Mutational analysis of a 77-residue minibinder

The target was the Activator of Hsp90 ATPase homologue 1/2-like C-terminal domain-containing protein from Actinomycetes.

Target sequence: MTDTATRSINHAQFTIEREVPVAPAVAFQAFADPAIKSKWFGGEEGWELTEASADFRVGGIEINEGIFQETVTSRFVATYTDIVDNERLVYTYDMWLNGAHISTSVATWEFEPTSTGTKLTLVEFGAHLDGHDTGAQREEGTRELVAALGKYLESVA

Starting binder sequence: MTKEERLKELVKEVLYRIVAQGTRGAFKYTNKELEEKIREVVKENGIDMTPEEEDDVVDVILEKRKEVRAKRGLPNN

This is the structural model for those sequences.
């Protein structure tokens, strides 16, 4: 057969769970309030944040864009598709690196009360385009993001 | 392509792959952790370069990290 195609799609799903020592409403507010979300989502060492906005409602758009080492622009654009206060959040999102569309995903978050706080569950489905990354690679970075969220929530517990 | 131009392109590709793998996380790497990530990325993505070029890429990226941290009053850890 002929050569390997340059276009491809890697289809993936992963699940990340984390216990946090705050009530579901507190954990949920870290997504719902852009000022709080900015404390755990993007904008750290090596990054220059160039755009961050969120319209937290069904049909609303969230944008986060930053430049790493003045070299790589990462752009996140999400649409909120389902919101149940303090219980559930669903959004679709796209990622671009340096203007190249690298993936389209669905993220689902559930906030379950526990005796000591909240159990967070993220399930993410993705279509990863043309070898820019894979689902396994995205899961690795997403675990770092969830760890940052957990660290933030612990600090305000 | 000159050696300098090639090094710049290798640096760009490595940074691209680092960001693609950790694009959404807030992560804080020490110099040692960032070097380890660079070498992991080169291997995992099959980026074609010599060992000398790989060392040069590490040096460029770590020097930029040092510059950014210095502007923010942070140590070069």
């Amino acid at each position: 057969m002929t050569d390997t195609a340059t276009r491809s799609i890697n289809h993936a799903q992963f699940t990340i769970e984390r216990e946090v020592p705050v009530a579901p409403a507190v954990a949920f507010q870290a997504f719902a309030d852009p000022a709080i979300k900015s404390k755990w989502f993007g904008g750290e060492e090596g990054w220059e944040l160039t755009e961050a906005s969120a319209d937290f409602r069904v049909g609303g758009i969230e944008i986060n864009e930053g430049i790493f080492q003045e070299t790589v622009t990462s752009r996140f654009v999400a649409t909120y598709t389902d919101i149940v206060d303090n219980e559930r959040l669903v959004y679709t999102y796209d990622m671009w690196l340096n203007g190249a569309h690298i993936s389209t995903s669905v993220a689902t978050w559930e906030f379950e009360p526990t005796s000591t706080g909240t159990k967070l569950t993220l399930v993410e489905f993705g279509a990863h385009l043309d070898g820019h990354d894979t689902g396994a690679q995205r899961e690795e970075g997403t675990r770092e993001l969830v760890a940052a969220l957990g660290k933030y929530l612990e600090s305000v517990a | 392509m000159t050696k300098e131009e090639r090094l710049k392109e290798l640096v760009k590709e490595v940074l691209y792959r680092i960001v693609a793998q950790g694009t959404r996380g807030a992560f804080k790497y020490t110099n040692k952790e960032l070097e380890e990530k660079i070498r992991e990325v080169v291997k995992e993505n099959g980026i074609d370069m010599t060992p000398e070029e790989e060392d040069d890429v590490v040096d460029v990226i770590l020097e930029k990290r040092k510059e950014v941290r210095a502007k923010r009053g942070l140590p070069n850890n």

All structures and effects on binding were computed rather than measured, and are best read as plausible estimates.

When L15->T and Q21->I were applied to the starting binder, the initial template, predicted binding stayed flat. Both positions lay in helix 1. L15 had rested against target F68, Q69 and T71, and the smaller threonine exchanged Q69 for V72. I21 kept the glutamine's contact with target Q137 and also reached E140 and G141, while binder I61 lost a backbone hydrogen bond to target Q69. Gains and losses may have cancelled, and the template was retained.

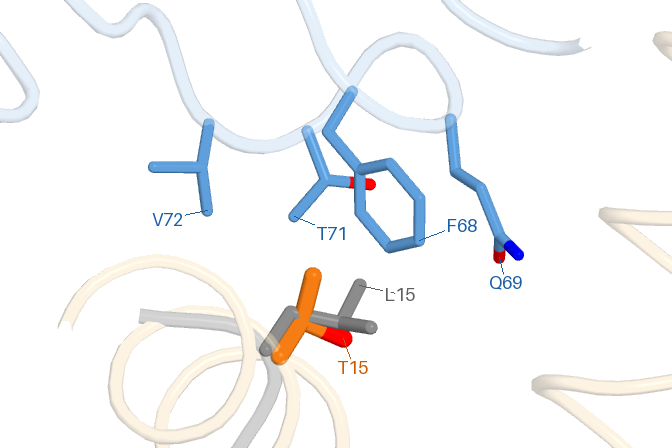
L15->T beside target F68, Q69, T71 and V72, with the old side chain gray, the new one orange and target residues blue. Each close-up shows one of several predicted models, with close polar atoms joined by dashes; the text goes by what most predictions agree on, which may be fewer bonds.

Grafting A20->L and A26->L onto the template loosened its predicted grip on the target. Both alanines had only grazed the surface. L20, in helix 1, pressed against target L97, I102 and H132, and L26, in the following loop, met target F68. However, the binder shifted and its R17 lost a hydrogen bond to target G131, suggesting that some of the added bulk did not fit. The variant was discarded.

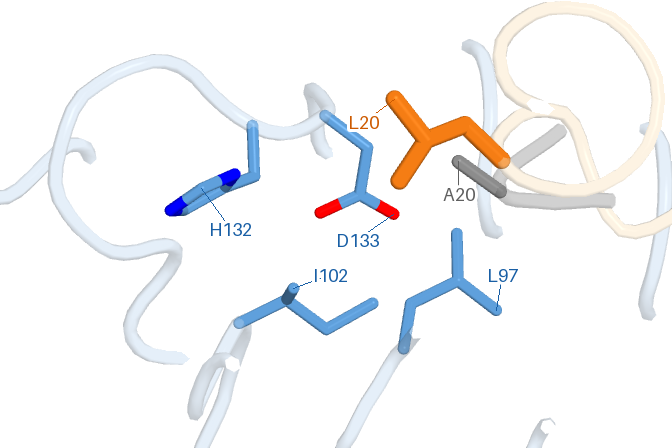
A20->L with target L97, I102, H132 and D133.

Against the template, the variant with R17->Q and K64->R was predicted to be equivalent, and it was not kept. Q17 gave up the arginine's hydrogen bonds to the backbone of target G131 and H132. In helix 3, R64 traded the lysine's salt bridge with target E70 for a hydrogen bond to T71. Neither original interaction appeared indispensable.

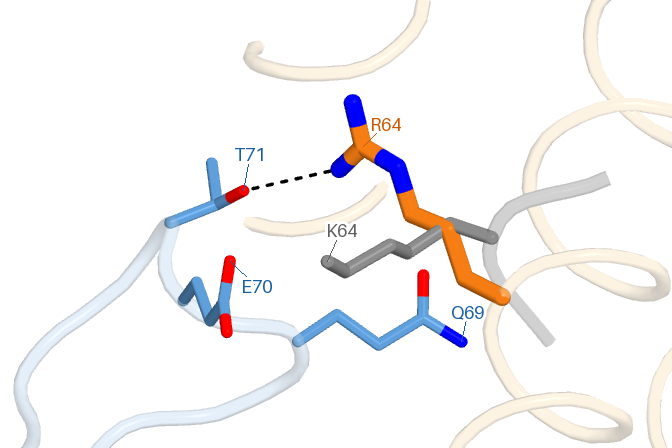
K64->R with target Q69, E70 and T71.

For T23->N and Y29->L, the prediction was enhanced binding, and this variant became the template. In the loop, T23 had leaned on target L97 and Y29 had hydrogen-bonded to target E144, yet neither replacement made a persistent contact. Binder V19 now reached target L97, a suitable hydrophobic pairing, but the contacts did not clearly explain the gain or assign it to either mutation.

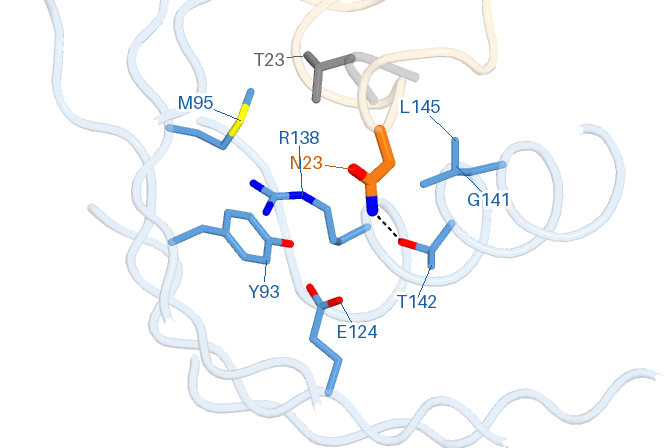
T23->N with target Y93, M95, E124, R138, G141, T142 and L145.

The computed effect of A20->N and R72->F on binding was strongly detrimental. N20 gained contact with target L97 and a hydrogen bond to the H132 backbone, but the binder moved and its R17 lost both backbone partners. In helix 3, R72 had lain against target G46 and W47 and bonded to the W47 backbone; phenylalanine, whose ring lacks a hydrogen-bond donor, merely brushed target E45. Either mutation could have been responsible, and neither was kept.

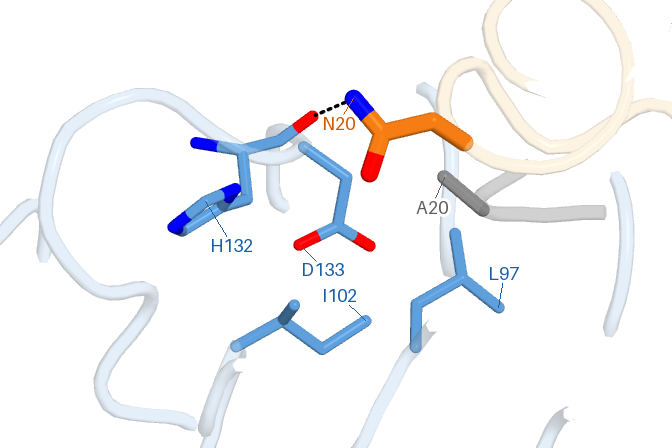
A20->N with target L97, I102, H132 and D133.

When G25->N and A26->L were applied, predicted binding went up, and both were carried into the template. N25, like the glycine, only skimmed target W40, G42, L145 and A148, with F41 now also nearby. L26 placed a hydrophobic side chain on the ring of target F68, which alanine had not reached. Binder K12, Y16 and A20 gained contacts with target T71, N98 and D133, respectively, although binder L15 and V19 lost some packing. The result hinted that A20->L, rather than A26->L, had caused the earlier loss.

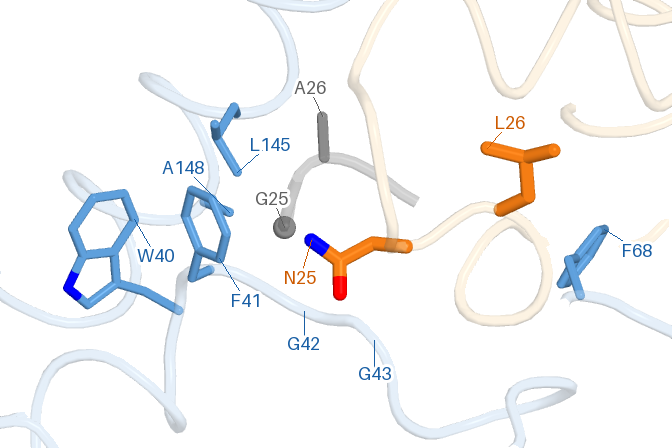
G25->N and A26->L with target W40, F41, G42, G43, F68, L145 and A148, the old binder overlaid on the new pose.

Introducing E9->N and Y16->F into helix 1 left the modelled grip unchanged, so the template stood. Position 9 had no lasting contact in either form. Y16 had touched target V72, L97 and N98 and hydrogen-bonded to H132, whereas F16 settled against L97, I102 and H132 without that bond. The ring probably mattered more than the hydroxyl on this largely hydrophobic patch.

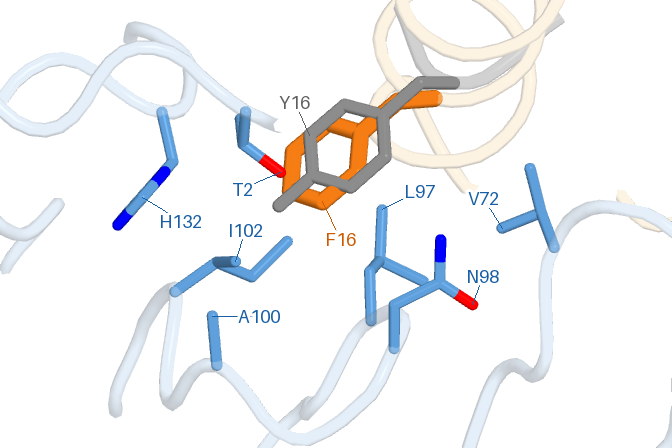
Y16->F with target T2, V72, L97, N98, A100, I102 and H132.

Relative to the template, E13->M with F27->N gave far weaker predicted binding. E13, in helix 1, had been marginally near target T2, and M13 found no partner. In the loop, F27 had spanned target E45, G46, F68 and Q69, but the small, polar asparagine retained only E45, and the binder changed position. Loss of the aromatic packing was the likelier cause.

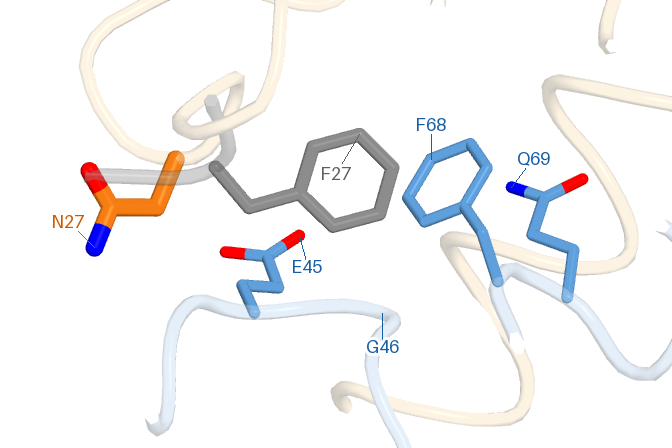
F27->N with target E45, G46, F68 and Q69.

For A20->L and E40->H, the prediction was sharply reduced binding. A20 had sat against target D133, with a backbone hydrogen bond to R138. Leucine added contacts with target L97 and H132, but the binder shifted and its N23 lost a hydrogen bond made with target E144 in the template. H40, in helix 2, removed a negative charge near target E140 without rescuing the variant. Every enlargement of position 20 had accompanied a loss, suggesting little spare room there.

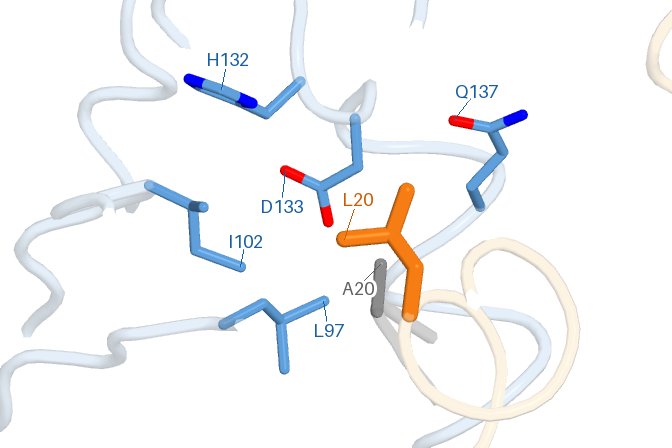
A20->L with target L97, I102, H132, D133 and Q137.

The predicted effect of E13->A and F27->Y was detrimental. A13 lost the faint contact with target T2. Y27 preserved the phenylalanine's packing and added a hydrogen bond to target Q69, but binder K28 lost its backbone hydrogen bond to target E45, and binder R72 its salt bridge with target E44. Accommodating the hydroxyl may have disturbed the fit against this acidic target loop.

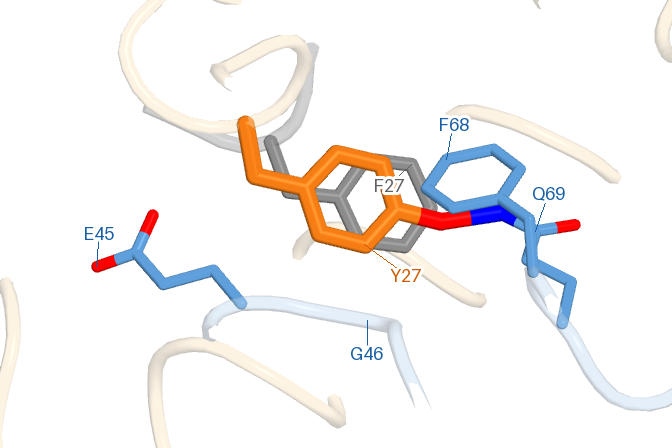
F27->Y with target E45, G46, F68 and Q69.

With G22->Y and R24->A applied to the binder loop, predicted binding fell steeply. R24 had extended along target F41, G42, G43 and W47, with hydrogen bonds to N64 and, through backbone atoms, to G43 and W47. Alanine scarcely reached target E44 and W47, and Y22, like the glycine, made only glancing contact. The binder shifted. Removing a long, hydrogen-bonding anchor plausibly explained the loss, although replacing the flexible glycine could also have contributed.

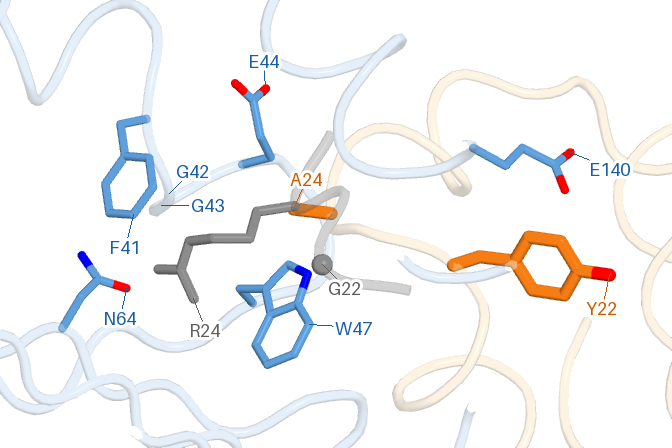
R24->A and G22->Y with target F41, G42, G43, E44, W47, N64 and E140.

Grafting R17->T and L74->E onto the template greatly loosened its computed grip. T17 lost the hydrogen bonds to target G131 and H132. Near the binder's C terminus, E74 put a negative charge beside target E45, which leucine had lightly touched, and the pose changed. Because the R17->Q variant had tolerated losing the same bonds, charge repulsion or the poor helix propensity of threonine seemed a better explanation.

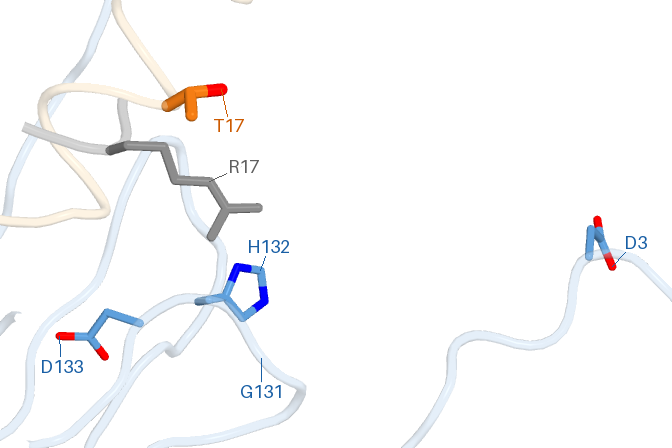
R17->T with target D3, G131, H132 and D133.

Compared with the template, the variant carrying F27->K and R69->L was predicted to be weaker. Lysine held none of the phenylalanine's contacts. In helix 3, L69 still touched target E45 but could not form the arginine's salt bridge. The binder moved, and its Y16 left target V72 and N98. Lost ring packing and lost charge pairing may both have played a part.

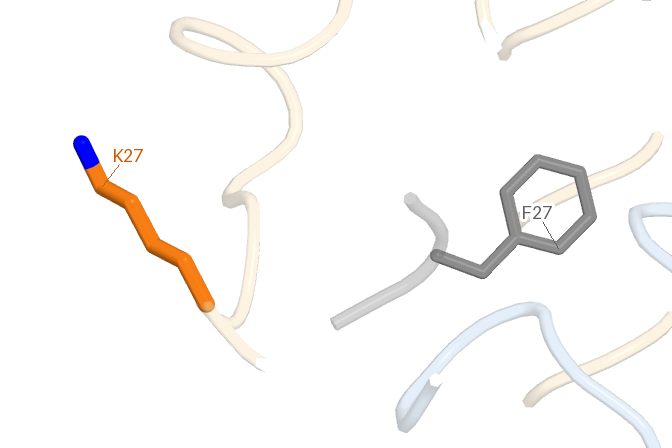
F27->K, with the old binder overlaid on the new pose and no target residue near enough to draw.

For E13->I and F27->M, the prediction was reduced binding. I13 made no stable contact, while M27 reached the same target residues as phenylalanine. The binder nevertheless shifted, and its A20 parted from target D133 and R138. A flexible chain apparently substituted imperfectly for the flat ring, although E13 was never mutated without F27 and its role could not be excluded.

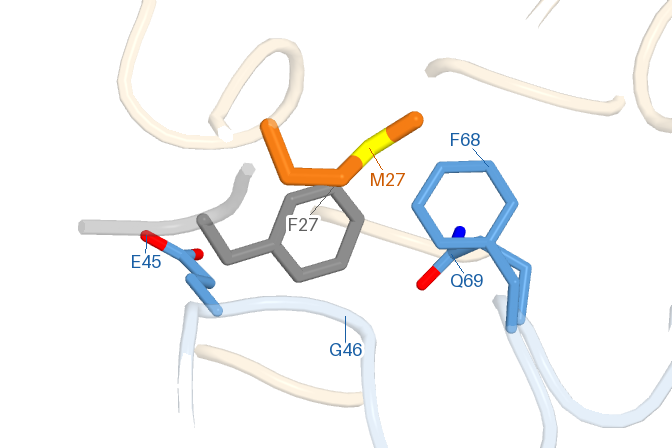
F27->M with target E45, G46, F68 and Q69.

The modelled effect of Q21->K and L26->Y on binding was unfavorable. K21 kept the contact with target Q137 and added a salt bridge with E140. The bulkier Y26, however, only grazed target F68, where leucine had packed, and neighboring binder F27 lost contact with target F68 and Q69. Disruption of this patch probably outweighed the new charge pair.

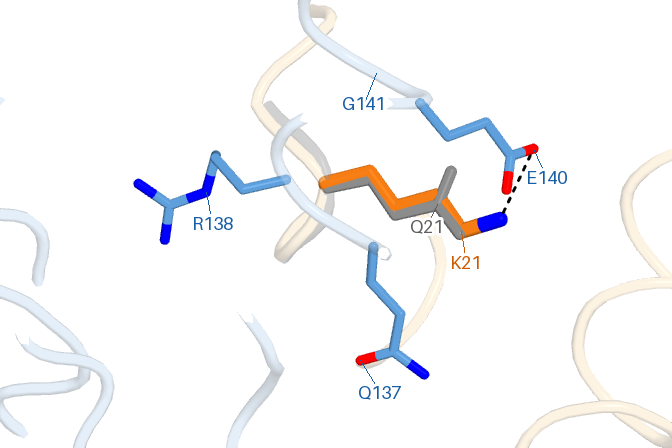
Q21->K with target Q137, R138, E140 and G141.

When G22->E and E44->H were applied to the binder, predicted binding dropped markedly. E22 lost the glycine's slight contacts with target R138 and L145. H44, in helix 2, removed a like charge near target E140 and lay loosely by Q137. The binder shifted, and its R17 and A20 lost contacts. Both variants replacing G22 fared badly, consistent with a need for glycine at the start of the loop, though neither isolated that mutation.

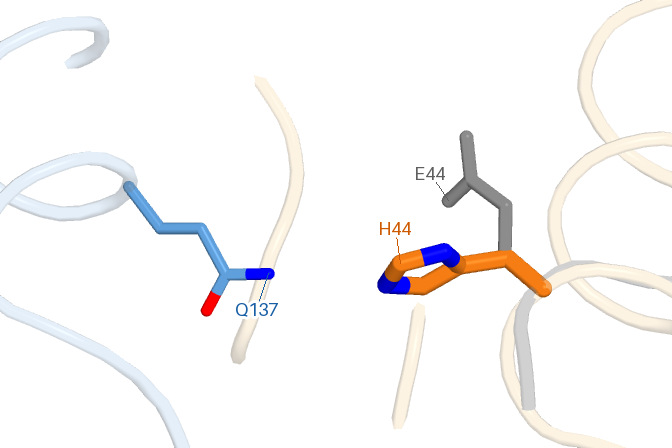
Binder E44->H with target Q137, the old binder overlaid on the new pose.

The best design overall carried T23->N, G25->N, A26->L and Y29->L. It was predicted to bind far better than the starting binder, and its interface was modelled with confidence.

Final binder sequence: MTKEERLKELVKEVLYRIVAQGNRNLFKLTNKELEEKIREVVKENGIDMTPEEEDDVVDVILEKRKEVRAKRGLPNN

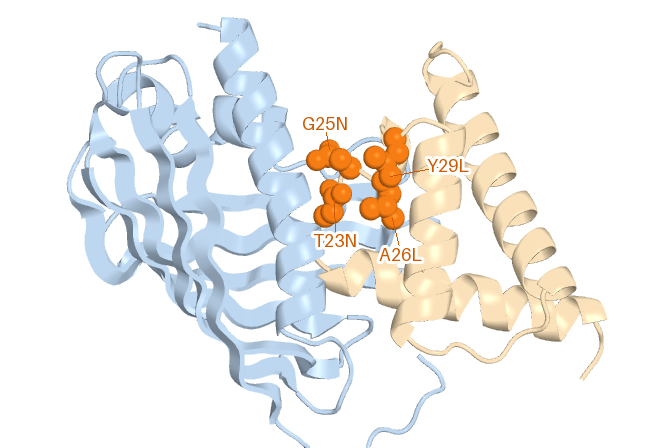
The final complex, with the target pale blue, the binder pale orange and side chains differing from the start as orange spheres.

Overall, the predictions favored an interface carried by binder helix 1 and the following loop. Hydrophobic binder residues L15, V19, L26 and F27 gathered around target F68, with phenylalanine faring best at 27, and an aromatic residue at binder position 16 covered target L97. Binder R24 supplied a long polar side chain along target F41, G42, G43 and W47, and binder N23 hydrogen-bonded to target E144. Positive charges complemented the acidic patches: binder K37 at target E140 and E144, and binder R69 and R72 at the target loop bearing E44 and E45.

Since mutations came in pairs, preferences at single positions remained inferences. The predictions disfavored variants that enlarged binder A20, replaced G22, R24 or F27, put tyrosine at 26, removed R69 or R72, or placed an acid beside target E45. An added hydrogen bond or salt bridge brought no predicted benefit when existing contacts were lost with it.